# A nanobody against a stramenopile ubiquitin-like domain: review of the interface

Target, from a ubiquitin-like domain-containing protein of Stramenopiles: MADDIPNDASNGEDKKKSEAITIRVKDQSGEETFFKVKPNTKMEKIFSAYAQRKGVPVSALRFLLDGTRISGDQTPKMLELEDQDQIDCALEQVGGNAI

Starting nanobody (VHH): QVQLVETGGGLVQPGGSLRLSCTASGFIIGDFAMHWVRQAPGKGLEWLSSIEPGDGLESYADSVKGRFTISRDNAKNTLYLQMNSLQPDDTAVYFCARSLSFGPLSNFDYWGQGTQVTVSS

The site combined a strand of the target, E32 to V37, with a helical face bearing K45, I46, A49, Q52 and R53, followed by the loop residue G55. Residues are numbered sequentially along each chain, without an antibody scheme. All structures and binding effects described here were computed, and none should be taken as a laboratory result.

In the starting design, binder E58 and Y60 formed main-chain hydrogen bonds with the backbone of target K36 and F34, respectively. In CDR2, L57 and S59 lay against target F35, and D55 made a salt bridge with target K45. The framework also took part, with W47 against target T33 and R53, and D62 and K65 against target F34. From CDR3, F102 rested on target A49 and Q52, and P104 on target G55.

Each mutant was made from, and compared with, the best design up to that point, called the parent. All mutations were in the binder.

## CDR3 at the helix and position 58 at the strand

S101E/F102N improved predicted binding and became the parent. Binder S101 had only grazed target Q52, whereas the longer glutamate formed a hydrogen bond with it. At position 102, asparagine gave up the ring's packing against target A49 and Q52, keeping only light contact with those residues and R53. Polar side chains may have suited this largely polar stretch of helix, although the effects of the two mutations could not be separated.

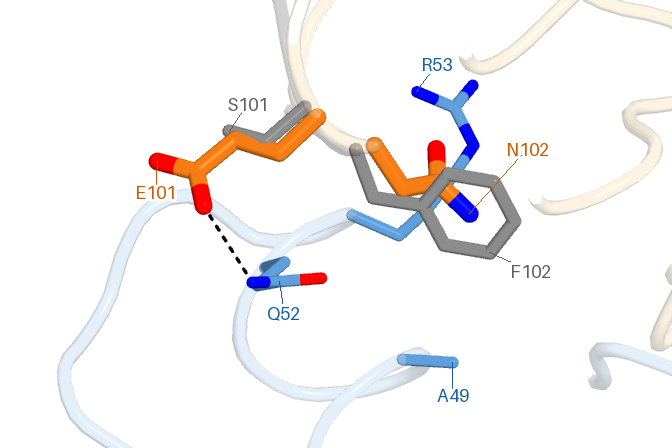
F102N and S101E beside target A49, Q52 and R53, with old side chains in gray, new ones in orange and target residues in blue. These views use one predicted model apiece and draw its polar contacts as dashes; some don't hold up in repeat predictions, and the text doesn't count them.

E58R/L105Y scored far below the parent. Binder E58 had lain against target K36 and bonded to its backbone, while L105 in CDR3 had no consistent partner. The mutant could not be placed reliably on the target, so its contacts were unknown. An arginine next to target K36 would bring two positive charges together, a plausible cost, but the bulkier tyrosine may also have interfered.

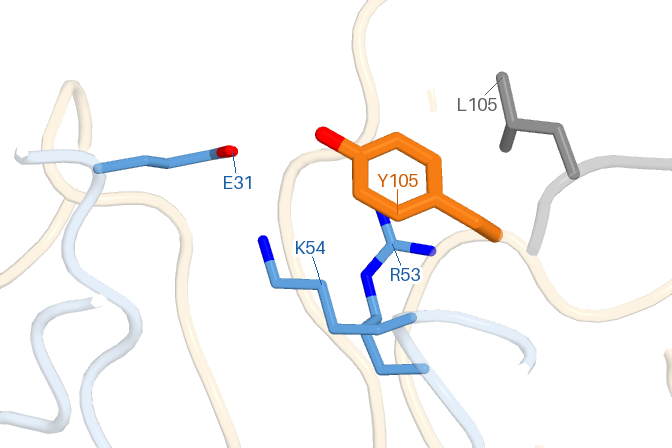
L105Y, overlaid on the parent's pose, with target E31, R53 and K54.

With E58L/N102L, computed binding went down sharply. No dependable binding orientation emerged. Leucine at binder position 58 removed a negative charge from beside target K36, and leucine at 102 removed an amide that had lain loosely by target A49, Q52 and R53. Leucine's side chain cannot form hydrogen bonds, so either replacement may have been a poor match for its polar surroundings.

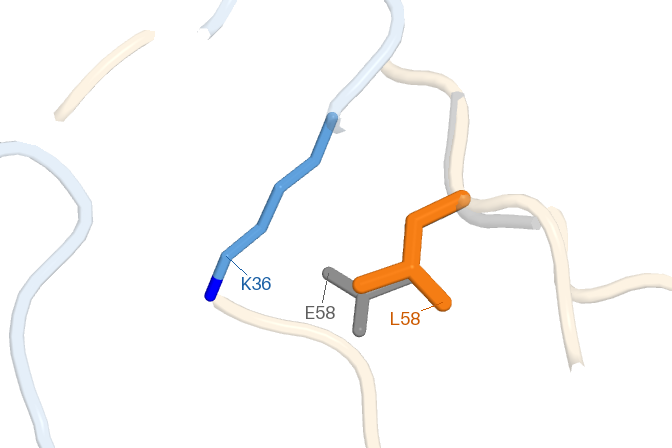
E58L next to target K36, superimposed on the parent's pose.

## CDR2 and CDR3 along the helical face

E52L/G103R was a better predicted binder and replaced the parent. In CDR2, E52 had brushed target A49 and Q52, and leucine kept only a faint contact with A49. In CDR3, the backbone of G103 had hydrogen-bonded to target R53, while arginine made only glancing contact with target Q52 and R53. The mutated residues' own contacts therefore did not explain the gain. However, binder N102 acquired a hydrogen bond to the backbone of target A49, suggesting that the loop had settled differently. Both mutations were carried forward with S101E/F102N.

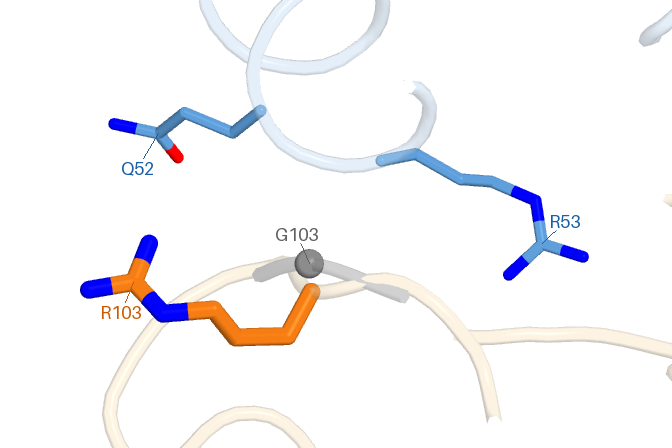
G103R with target Q52 and R53.

Predicted binding was greatly reduced by D55N/L57G. The parent's D55 had formed a salt bridge with target K45, and its L57 had packed against target F35. Neutral asparagine cannot supply the charge pair, and glycine offers an aromatic ring no side chain while making the backbone more flexible. Either loss could have mattered, but the modelled complex was too uncertain to show which.

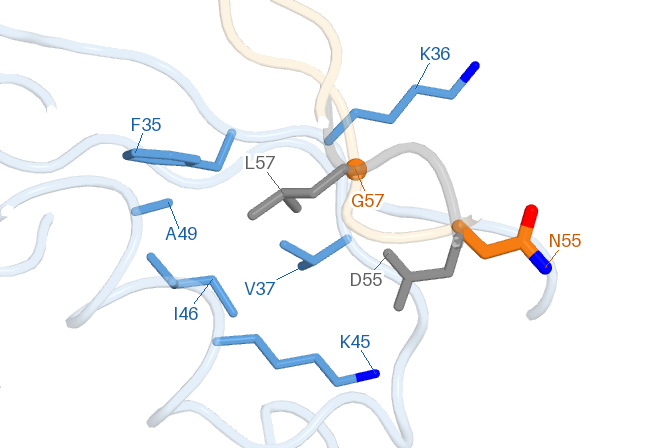
L57G and D55N on the parent's pose, with target F35, K36, V37, K45, I46 and A49.

E58Q/N102E was a much poorer predicted binder, with no well-defined position on the target. Glutamine could in principle have kept binder E58's main-chain bond to target K36, but it lacked the complementary charge. Binder N102 had bonded to the backbone of target A49 and leaned on R53. Glutamate is longer and, when charged, cannot donate a side-chain hydrogen bond to a backbone carbonyl. Both changes were chemically modest, yet each removed a potentially useful property.

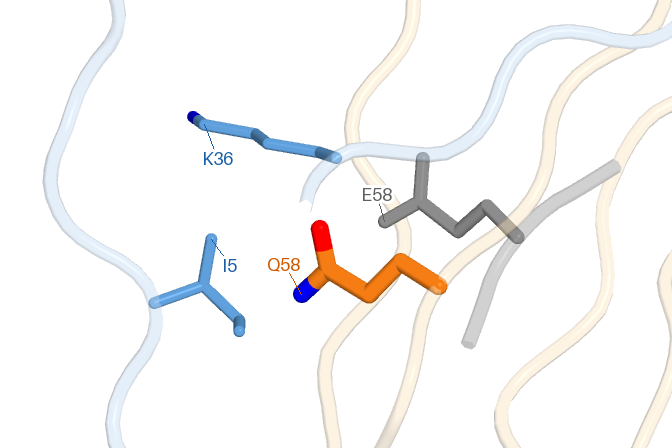
E58Q with target I5 and K36.

## Positions 59 and 108, near target F35 and R53

S59W/F108H was expected to reduce affinity substantially. In the parent, the small S59 sat against target F35, and F108 in CDR3 had only marginal contact with target R53. The mutant's placement was unresolved. Tryptophan may have been too large for the space beside the target strand, and histidine may have disturbed packing within the nanobody.

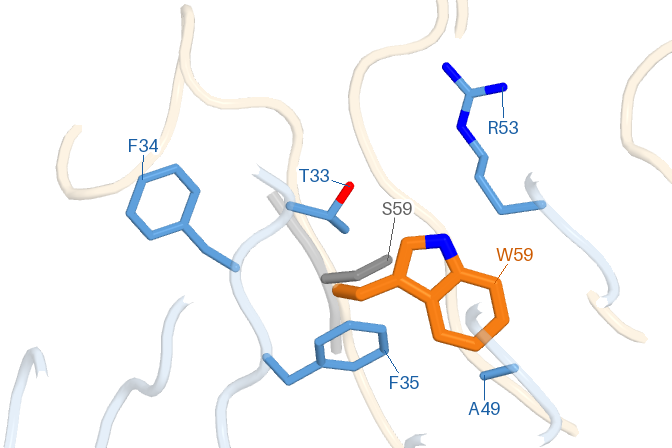
S59W among target T33, F34, F35, A49 and R53.

S59W/F108Q also scored far below the parent and again gave no trustworthy complex. Using glutamine in place of histidine at binder position 108 left the verdict the same. This fitted the idea of tryptophan crowding target F35 but did not establish it, because both mutants had also lost the phenylalanine near target R53.

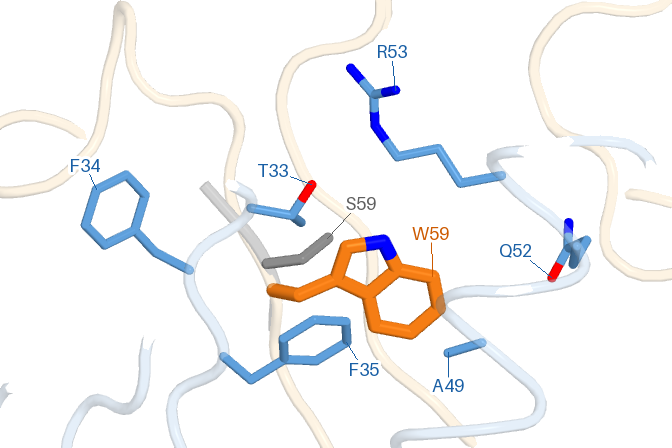
S59W with target T33, F34, F35, A49, Q52 and R53.

## Around target A49 and Q52

For E101H/N102T, computed binding fell steeply. Binder H101 only skimmed target Q52, where glutamate had made a hydrogen bond. Binder T102 likewise just reached Q52, having lost asparagine's bond to the target A49 backbone and its packing against R53. Binder L57 gained contact with target I46, which was evidently not enough to compensate. Both new side chains were polar, so the result suggested that reach and hydrogen-bond geometry mattered beyond polarity alone.

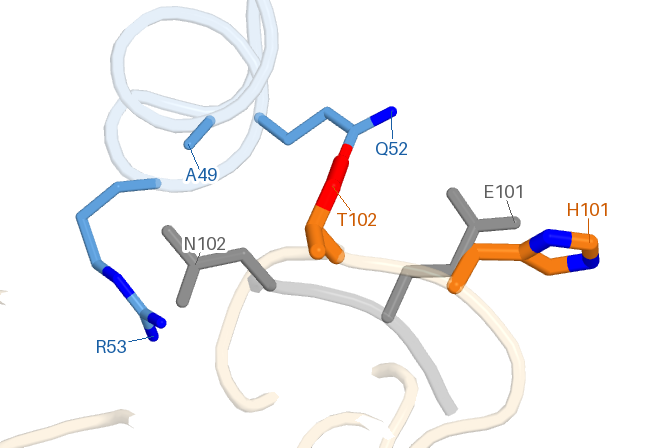
N102T and E101H facing target A49, Q52 and R53.

L57D/N102W made a far poorer predicted binder. Its contacts could not be assigned with confidence. Aspartate put a charge where binder L57 had offered a hydrophobic surface to target F35, and tryptophan put a large ring system where the compact N102 had approached the backbone of target A49. Burial of the charge and crowding at the helix were both possible causes.

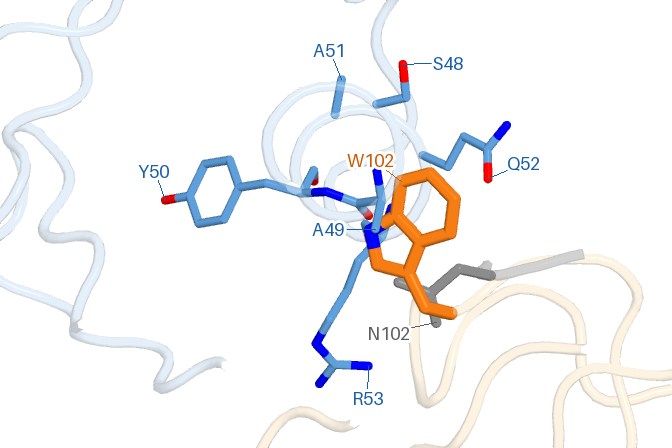
N102W, laid over the parent's pose, with target S48, A49, Y50, A51, Q52 and R53.

N102F/R103S strongly reduced predicted binding. The restored phenylalanine packed against target F35, A49 and R53, but the hydrogen bond to the A49 backbone was gone. Serine at binder position 103 touched target Q52 and R53 as lightly as arginine had. The larger change in contacts was thus at 102, where aromatic packing seemed a poor substitute for the hydrogen bond, though a contribution from R103S could not be excluded.

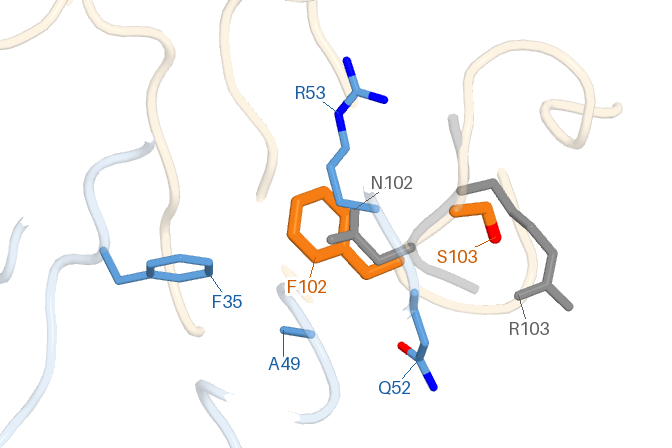
N102F and R103S with target F35, A49, Q52 and R53.

## CDR2 beside the target strand

Computed binding went far down with S59D/F108N, and no clear docking arrangement was found. Aspartate would have placed a carboxylate against target F35, where the neutral binder S59 had been, and such a group is costly to strip of water. Asparagine removed the binder's F108 ring near target R53. As with the tryptophan mutants, the roles of the two positions remained entangled.

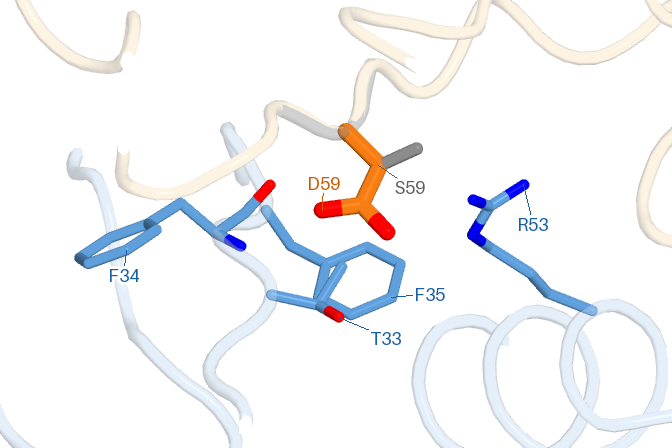
S59D in the parent's pose, with target T33, F34, F35 and R53.

D55R/S59P was expected to lower affinity by a wide margin. Arginine reversed the charge that had paired with target K45. Proline, replacing the serine against target F35, would have constrained the backbone between binder E58 and Y60, both of which bonded to the target strand. These explanations rested on the parent's structure, since the mutant had no reliable bound model.

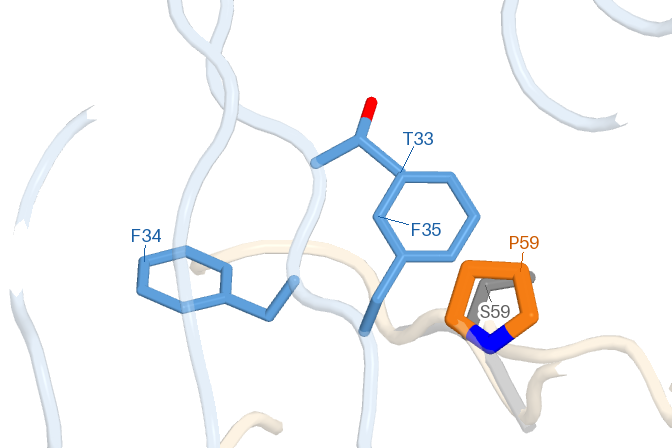
S59P superimposed on the parent's pose, beside target T33, F34 and F35.

## The CDR loops across strand and helix

I29V/R103G scored far above the parent and took its place. Neither isoleucine nor valine at position 29 in CDR1 made a persistent target contact, and the restored G103 only brushed target Q52 and R53, as arginine had. Direct contacts did not account for the gain. Glycine may have eased the CDR3 turn or relieved repulsion from target R53, while valine could have acted through the nanobody's own packing. The result also hinted that E52L, which was retained, had been the helpful half of E52L/G103R, though it was never tested alone.

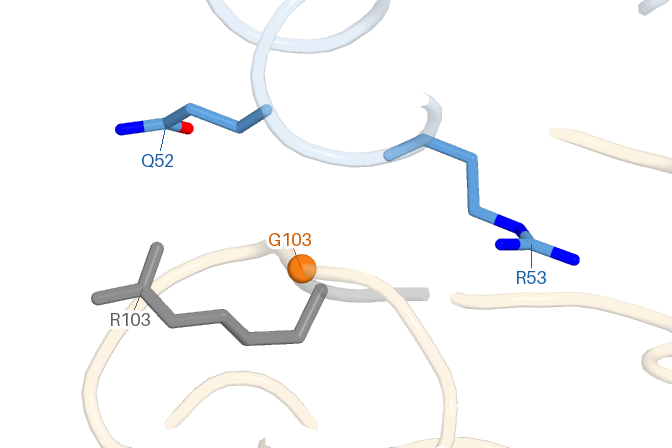
R103G beside target Q52 and R53.

With E58N/N102Y, predicted binding was heavily reduced, and the binding geometry became uncertain. In the new parent, E58 made a salt bridge with target K17 in addition to its contacts with K36, while N102 bonded to the target A49 backbone and rested against Q52. A shorter, neutral asparagine at 58 could not have kept the salt bridge, and tyrosine at 102 was unlikely to reproduce the small amide's bonding geometry.

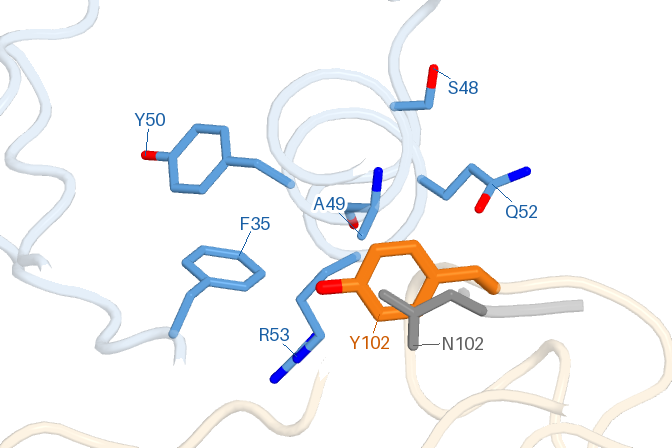
N102Y overlaid on the parent's pose, with target F35, S48, A49, Y50, Q52 and R53.

L57M/P104Y was a much poorer predicted binder than the parent. Methionine kept leucine's contacts with target F35, K45 and I46 and added V37, and tyrosine lay against target G55 as proline had. The visible loss was elsewhere, as binder N102 no longer packed against target Q52. This hardly explained so large a drop. Removing proline may have loosened CDR3, or the more flexible methionine may have fitted less well.

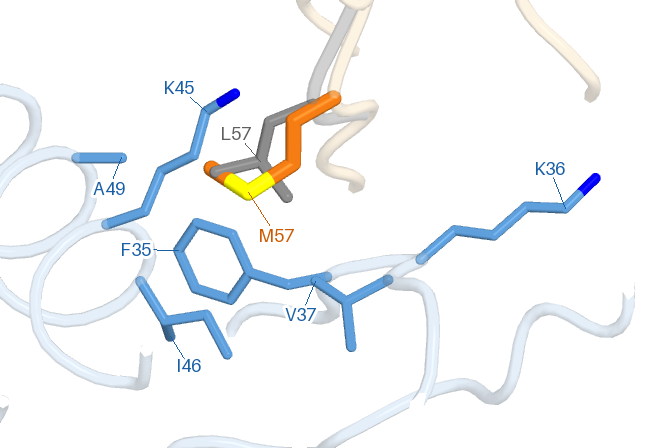
L57M with target F35, K36, V37, K45, I46 and A49.

## The interface as a whole

The best design carried I29V/E52L/S101E/F102N relative to the start. Its predicted binding was greatly improved, and its interface was modelled with confidence.

Its sequence: QVQLVETGGGLVQPGGSLRLSCTASGFIVGDFAMHWVRQAPGKGLEWLSSILPGDGLESYADSVKGRFTISRDNAKNTLYLQMNSLQPDDTAVYFCARSLENGPLSNFDYWGQGTQVTVSS

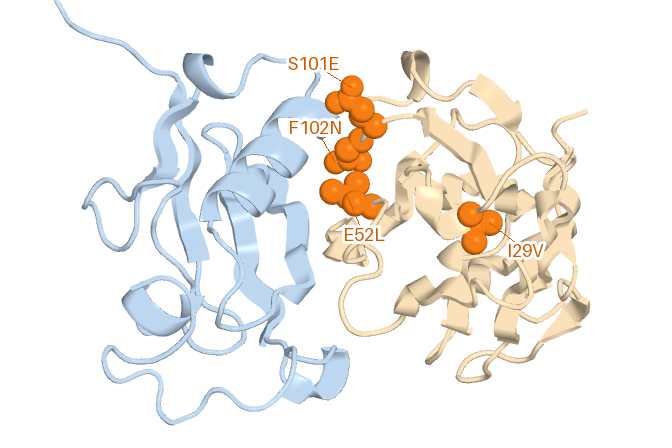
The whole final complex, with the target in pale blue, the binder in pale orange and side chains that differ from the start as orange spheres.

The predictions favored a binder that engaged the target's strand and helix together. Because mutations always came in pairs, the preference at any single position remained an inference. Along the strand, binder E58 and Y60 supplied main-chain bonds to target K36 and F34, while a hydrophobic L57 and a small, neutral S59 covered target F35. Acidic side chains at binder positions 55 and 58 paired with target K45 and K17. Framework W47, D62 and K65 added packing but were never varied, so the effect of binder D62 lying near the like-charged target E32 was unknown.

At the helix, the predictions favored binder E101 hydrogen-bonded to target Q52 and the short amide of N102 bonded to the target A49 backbone, followed by glycine at 103 and proline at 104, the latter against target G55. They disfavored mutants that removed either acid at binder positions 55 and 58, replaced L57 or F108, put bulk, charge or proline at 59, or exchanged N102 for an aromatic residue, leucine, glutamate or threonine. Overall, predicted binding was best with matched charges and compact packing in CDR2, together with well-placed hydrogen bonds from CDR3.